Biochemist: The target is the BRCT domain of DNA ligase from Desulfovibrio desulfuricans, and the binder is a 93-residue miniprotein.

Target sequence: LASGPLAGKNILFTGTLSMPRSEAEKLAETAGATPLGGVSKKLDYLVAGEKAGSKLEKAQALGVTVLTEEEFMTMLREAKAASE

Starting design: SAVEELMRIIAALVAKGPAFKGQEAFARFEEFVKKHGLSVEEASRVLEEAYRRLRKTGISRFYLLPVYLAMKTYLRYQAYLEREAAGEEPENQ

This is the structural model for those sequences.
Amino acid sequence: LASGPLAGKNILFTGTLSMPRSEAEKLAETAGATPLGGVSKKLDYLVAGEKAGSKLEKAQALGVTVLTEEEFMTMLREAKAASE
Amino acid sequence: SAVEELMRIIAALVAKGPAFKGQEAFARFEEFVKKHGLSVEEASRVLEEAYRRLRKTGISRFYLLPVYLAMKTYLRYQAYLEREAAGEEPENQ
């Protein structure tokens, strides 16, 4: 298992998170993900904080995998555990 | 059974590893739900049971989680659409 579920994936954070957006993006980048600026079919994950708005609906309609912040953190923890 | 069929679908998607695309899981789950005529609640129960069983098999939790979350995205969206249809109180009134 050379890479985690976020490695090589495109991710976008939207809405209000429990941490600064730049911090969340750095966590994703450390796991190998690339933050994008918008919702498209190229987006692998959208992390939706509170009050996520229209980007959330667009992502859902495109079938882009939507994560809550907690689900994003769970993915980070699973990736870290697997790299041990 | 429907649970066993979904387990096989999930396992095949998990086997893709890094090549996995969430949109594929979304589409495969949509097809599955329609094939079996499942309500959102029924589909949720089937998904949760399939996920529970797969976690016990030694399958990589690492890749299982993204497949599961992609399928949950489908369910969350369908539930949203159903609330929109029902909760927008048809102005048929």
């Amino acid at each position: 298992l050379a890479s985690g579920p976020l490695a090589g994936k495109n991710i976008l954070f939207t809405g209000t998170l429990s941490m600064p957006r730049s911090e969340a993006e750095k966590l994703a980048e450390t796991a190998g993900a690339t933050p994008l600026g918008g919702v498209s079919k190229k987006l692998d994950y959208l992390v939706a904080g509170e009050k996520a708005g229209s980007k959330l609906e667009k992502a859902q309609a495109l079938g882009v995998t939507v994560l809550t912040e907690e689900e994003f953190m769970t993915m980070l923890r699973e990736a870290k555990a697997a790299s041990e | 059974s429907a649970v066993e069929e979904l387990m096989r679908i999930i396992a095949a998607l998990v086997a893709k590893g890094p090549a996995f695309k969430g949109q594929e899981a979304f589409a495969r789950f949509e097809e599955f739900v329609k094939k079996h005529g499942l309500s959102v609640e029924e589909a949720s129960r089937v998904l949760e049971e399939a996920y529970r069983r797969l976690r016990k098999t030694g399958i990589s939790r690492f890749y299982l989680l993204p497949v599961y979350l992609a399928m949950k995205t489908y369910l969350r969206y369908q539930a949203y659409l159903e609330r929109e249809a029902a909760g927008e109180e048809p102005e048929n009134q």

How does the binder sit?

Structural biologist: The structures and binding effects here are all computed predictions, not experimental findings. The binder's fourth helix lies across a target strand, Thr65 to Leu67, and the neighbouring helices. Binder Phe62, Leu65 and Leu69 supply hydrophobic packing, while binder Arg61 and Arg76 form salt bridges with target Glu78 and Glu71. Alongside, a binder loop reaches target Lys9 and Asp44, and the second helix meets target Gly63.

Biochemist: In the first trial, does p.Gln23Asp improve recognition of the target?

Structural biologist: Binder Gln23 hydrogen-bonds to the backbone of target Lys41 and rests against target Gly63. With the mutation, predicted recognition worsens. Aspartate only grazes that glycine, and is probably too short to make the hydrogen bond.

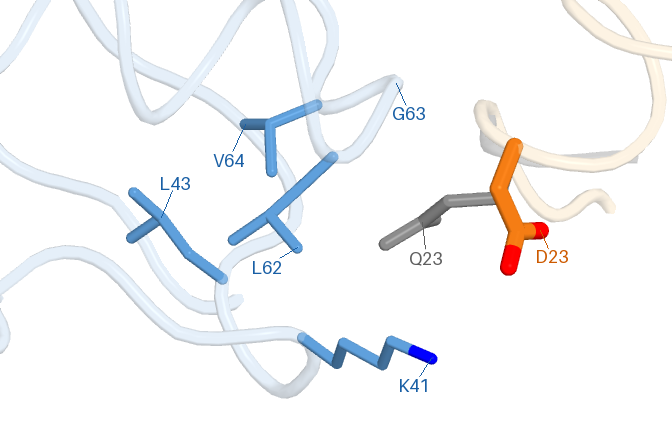
The p.Gln23Asp site, with the old side chain gray, the new one orange, and target residues, including Lys41 and Gly63, blue. In every panel, a dashed line is a polar contact in that particular model; some don't hold up in repeat predictions, and the text doesn't count them.

Biochemist: Is the variant with p.Ala19Val and p.Phe26Arg a stronger binder?

Structural biologist: Binder Ala19, in the loop, has no lasting target contact, while Phe26, in the second helix, covers target Gly63. The variant is predicted to be weaker. Arginine only skims target residues Gln60 to Gly63, and binder Ala70 loses contact with target Thr65. A flat ring may suit the exposed backbone at a glycine better, though neither mutation is tested alone.

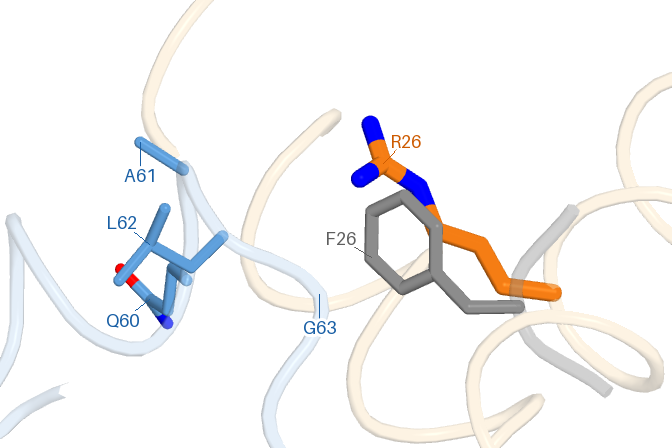
The p.Phe26Arg site beside target Gln60, Ala61, Leu62 and Gly63.

Biochemist: How would you categorise p.Tyr63His with p.Thr73Ser: affinity-enhancing, reducing or neutral?

Structural biologist: Both are in the binder's fourth helix. Tyr63 makes no steady contact, whereas Thr73 sits against target Thr65 and Val66 and hydrogen-bonds to the latter's backbone. The pair is predicted to be affinity-neutral, so the starting design stays. Serine preserves those contacts, plausibly because it also has a small, hydroxyl-bearing side chain, although binder Tyr77 and Tyr80 lose their packing with target Ala61 and Glu57.

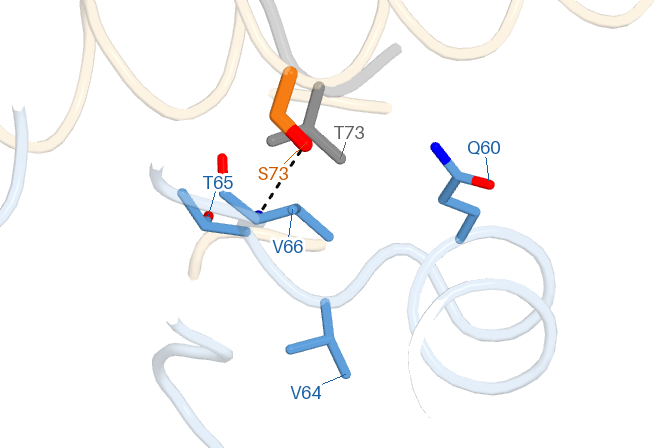
The p.Thr73Ser site with target Gln60, Thr65 and Val66.

Biochemist: Binder Ala70, in the same helix, lies against target Thr65. Does p.Ala70Thr improve recognition?

Structural biologist: No, modelled recognition worsens, even though threonine keeps the packing and adds a hydrogen bond to that residue. The contacts don't explain the loss; perhaps a branched side chain fits this helical position poorly.

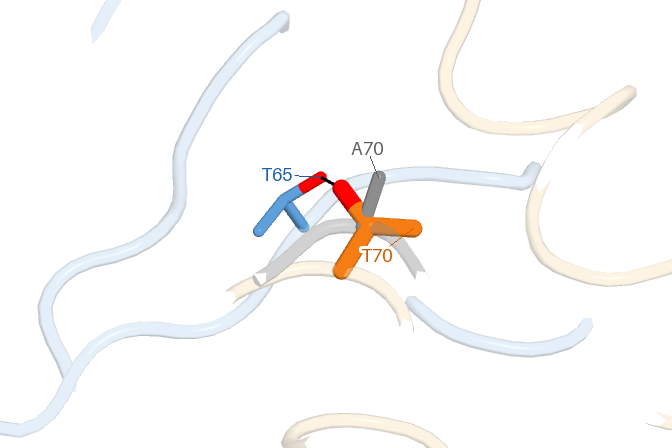
The p.Ala70Thr site opposite target Thr65.

Biochemist: With p.Thr73Lys, the binder gives up the threonine that bonds to the backbone of target Val66. Is it stronger?

Structural biologist: No, it is predicted to be far weaker, and no reliable binding arrangement emerges. A long, charged side chain probably cannot fit where the helix meets the target strand.

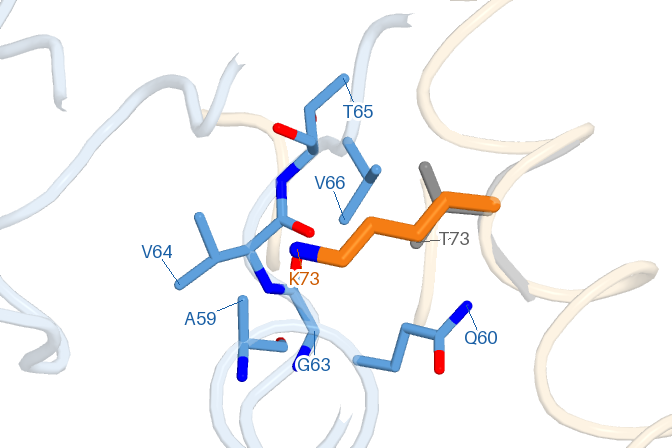
The p.Thr73Lys variant laid onto the earlier design's pose, near target Gln60, Thr65 and Val66.

Biochemist: Categorise p.Ala70His, which replaces the alanine facing target Thr65.

Structural biologist: Strongly affinity-reducing, by prediction. The binder cannot be placed with confidence. Together with the threonine result, that suggests little room here for more than a methyl group.

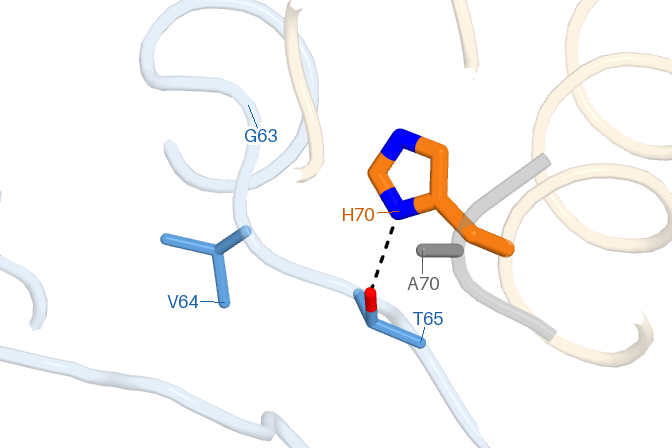
The p.Ala70His site with target Gly63, Val64 and Thr65.

Biochemist: Do p.Leu65Gln and p.Thr73Leu together improve recognition?

Structural biologist: Binder Leu65 leans on target Thr74 and Met75, and binder Thr73 holds the target strand. Predicted recognition worsens sharply, leaving the pose uncertain. One mutation makes a hydrophobic contact polar, and the other trades a hydroxyl for bulk; either could be responsible.

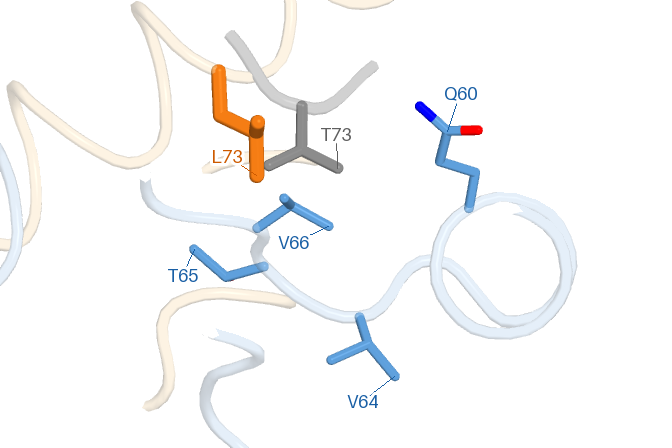
The p.Thr73Leu site with target Gln60, Thr65 and Val66.

Biochemist: Is the p.Pro66Gln variant a stronger binder?

Structural biologist: Binder Pro66, within the fourth helix, only brushes target Tyr45, Thr65 and Met75. The variant is predicted to be stronger, and becomes the best design so far. Glutamine hydrogen-bonds to target Tyr45 and packs against target Met75. Removing proline may also steady the helix, since proline lacks the backbone NH used in helical hydrogen bonds.

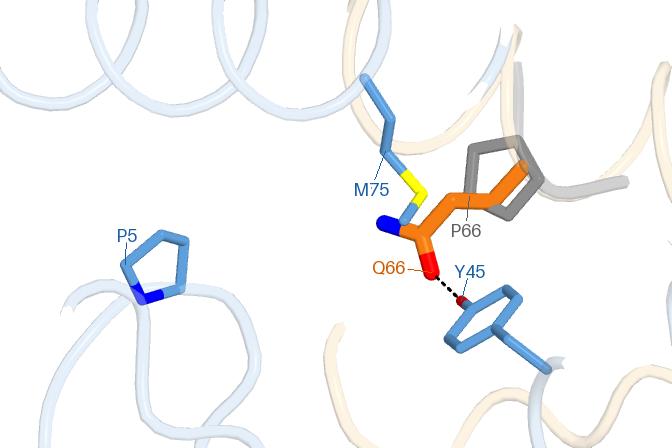
The p.Pro66Gln site with target Pro5, Tyr45 and Met75.

Biochemist: On that background, how do you classify p.Gly22Ser with p.Gln23Ile?

Structural biologist: In the binder's second helix, Gly22 lightly touches target Gly63 and Thr65, and its neighbour Gln23 bonds to the backbone of target Lys41. The pair is computed to be strongly affinity-reducing. Serine gains a hydrogen bond to target Thr65, but isoleucine cannot make glutamine's bond, and binder Ala70 comes away from target Thr65. Lost bonding or crowding could each contribute.

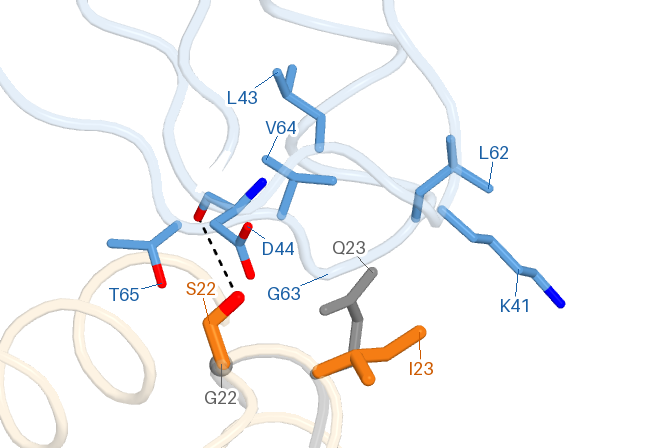
The p.Gly22Ser and p.Gln23Ile sites near target Lys41, Leu62, Gly63 and Thr65.

Biochemist: Does p.Thr73Tyr confer better recognition?

Structural biologist: Binder Thr73 now touches target Gln60 as well as the strand. With tyrosine, predicted recognition is far worse. The ring still meets target Thr65 and Val66, but the backbone hydrogen bond disappears, and binder Gln23, Phe26 and Ala70 all lose contacts. Its bulk probably wedges the surfaces apart.

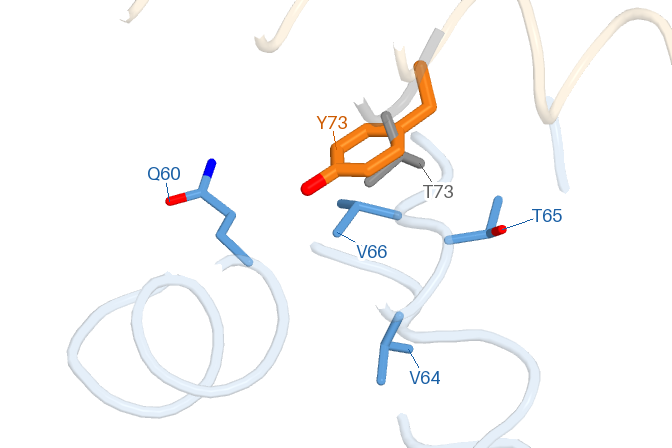
The p.Thr73Tyr site with target Gln60, Thr65 and Val66.

Biochemist: Is the binder stronger with p.Val14Ala and p.Tyr63His?

Structural biologist: Neither Val14, in the binder's first helix, nor Tyr63, in its fourth, steadily touches the target. The variant is predicted to be stronger, and both mutations carry forward. The new residues make no steady contact either, though binder Gln23 switches its hydrogen bond from the backbone of target Lys41 to that of target Leu62. The contacts offer no clear explanation, and neither mutation can take sole credit.

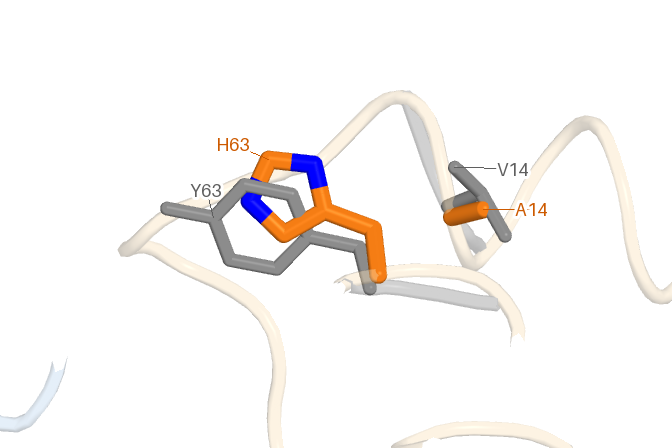
The p.Val14Ala and p.Tyr63His sites, with no target residue close enough to draw.

Biochemist: Which category fits p.Phe62Val with p.Ala70Leu?

Structural biologist: Binder Phe62 nestles among target Pro5, Leu6, Met75, Glu78 and Ala79, and binder Ala70 faces target Thr65. The prediction is strongly affinity-reducing. Valine reaches only target Pro5 and Glu78. Leucine still touches target Thr65, but binder Pro18 and Gln23 lose contacts. The pair plausibly underfills one site and overfills the other.

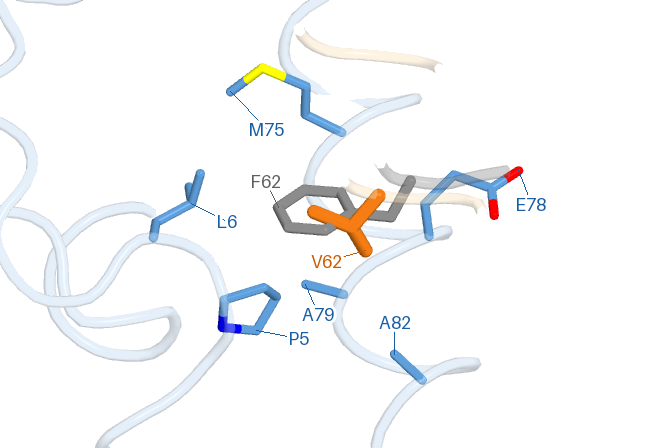
The p.Phe62Val site among target Pro5, Leu6, Met75, Glu78 and Ala79.

Biochemist: Does recognition improve with p.Phe62Lys and p.Tyr77Asn?

Structural biologist: Binder Phe62 fills that same patch, and Tyr77, farther along its helix, lies on target Gln60 and Ala61. Modelled recognition worsens greatly. Lysine retains only target Pro5, and asparagine only target Gln60. Binder Lys72 gains a salt bridge to target Glu71, and binder Arg76 a bond to the backbone of target Val66, but hydrogen bonds to target Lys9 and Leu62 vanish. The new polar contacts apparently cannot make up for these and the lost aromatic packing.

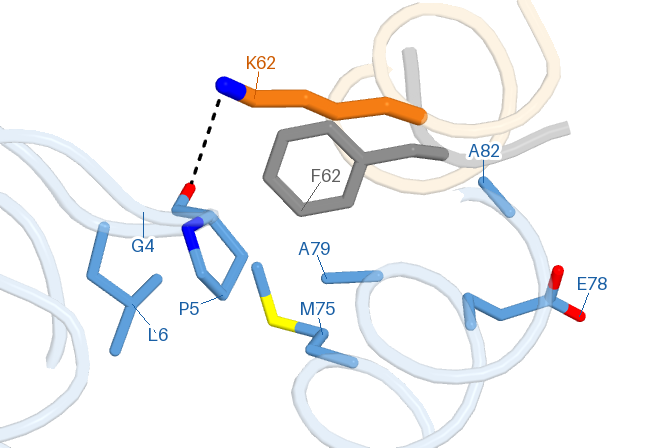
The p.Phe62Lys site among target Pro5, Leu6, Met75 and Glu78.

Biochemist: Do p.Lys21Ser and p.Thr73Ser make a stronger binder?

Structural biologist: In the best design so far, loop residue Lys21 has no stable target contact, while Thr73 meets target Gln60, Thr65 and Val66. The variant is expected to be weaker. Binder Ser21 remains unengaged, and Ser73 keeps the backbone bond but loses target Gln60. Binder Pro18 lets go of target Lys9, binder Gln23 shifts from target Leu62 and Gly63 back to Lys41, and binder Arg76 gains a backbone bond to target Val66. Threonine's methyl group may help, but the earlier serine-containing pair is neutral, so the cause is uncertain.

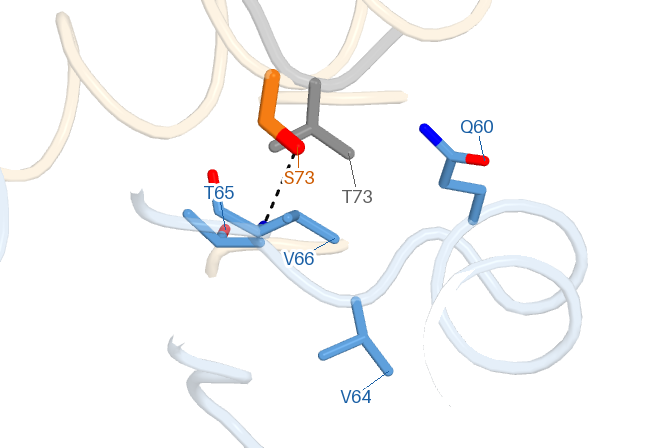
The p.Thr73Ser site beside target Gln60, Val64, Thr65 and Val66.

Biochemist: Categorise p.Lys72Leu with p.Glu84Lys.

Structural biologist: In the binder's fourth helix, Lys72 just grazes target Glu71, and Glu84 has no steady partner. The pair is predicted to be affinity-enhancing and is kept. Leucine likewise grazes target Glu71, and the new lysine makes faint contact with target Glu57. Better charge matching there, or leucine's preference for helices, may help, but such slight contacts don't settle it.

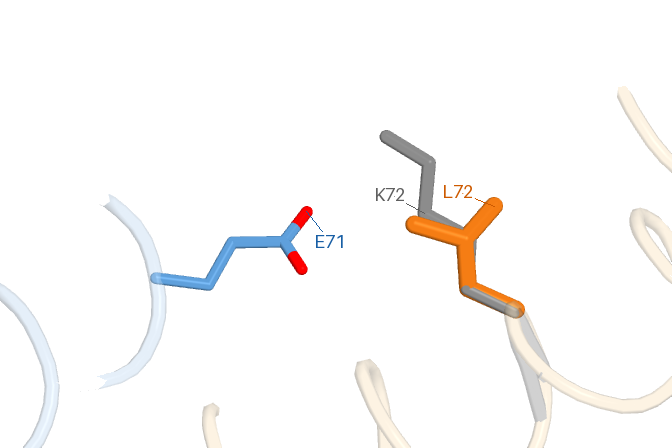
The p.Lys72Leu site near target Glu71.

Biochemist: Do p.Phe20Gln and p.Thr73Lys improve recognition?

Structural biologist: The backbone of binder Phe20 hydrogen-bonds to target Lys9, and binder Thr73 still holds the strand. Predicted recognition is far worse, with no dependable pose. That lysine is similarly damaging alone in the starting design, so it probably suffices to explain the result.

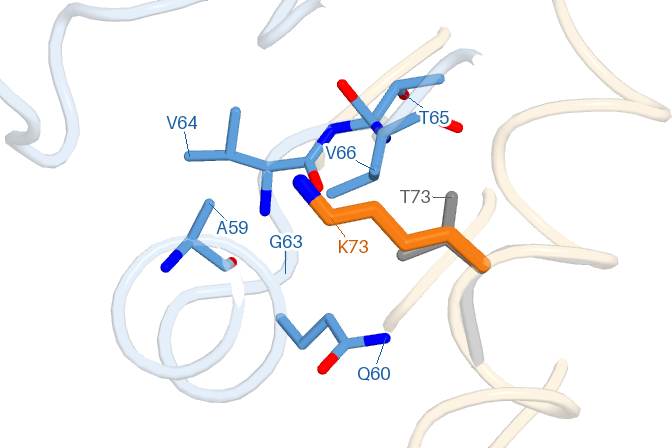
The variant carrying p.Thr73Lys laid onto the earlier design's pose, beside target Gln60, Thr65 and Val66.

Biochemist: Which design is best overall?

Structural biologist: The one carrying p.Val14Ala, p.Tyr63His, p.Pro66Gln, p.Lys72Leu and p.Glu84Lys. It is predicted to bind far better than the start, with a confidently modelled interface.

Final sequence: SAVEELMRIIAALAAKGPAFKGQEAFARFEEFVKKHGLSVEEASRVLEEAYRRLRKTGISRFHLLQVYLAMLTYLRYQAYLERKAAGEEPENQ

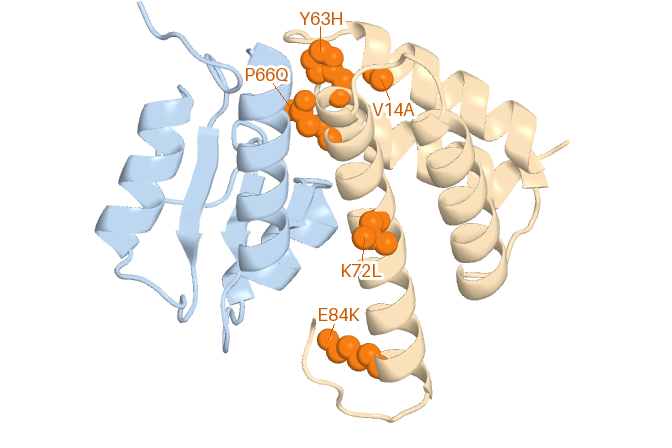
The whole final complex, with the target pale blue, the binder pale orange, and side chains that differ from the start as orange spheres.

Biochemist: What does this target want from a binder?

Structural biologist: The predictions favor a helix lying close against the target strand, with alanine at binder position 70 and a small hydroxyl-bearing residue at 73, preferably threonine, bonding to the backbone of target Val66. They favor glutamine over proline at binder position 66, within reach of target Tyr45, and glutamine at 23 for bonding to the target backbone.

On the less direct evidence of paired mutations, they favor aromatic rings at binder positions 26, 62 and 77 and leucine at 65. The final model also retains the binder's Leu69 packing, its Arg61 and Arg76 salt bridges, and its loop's backbone bonds to target Lys9. Above all, the predictions argue against added bulk at binder positions 70 and 73, and against trading broad packing for an extra polar contact.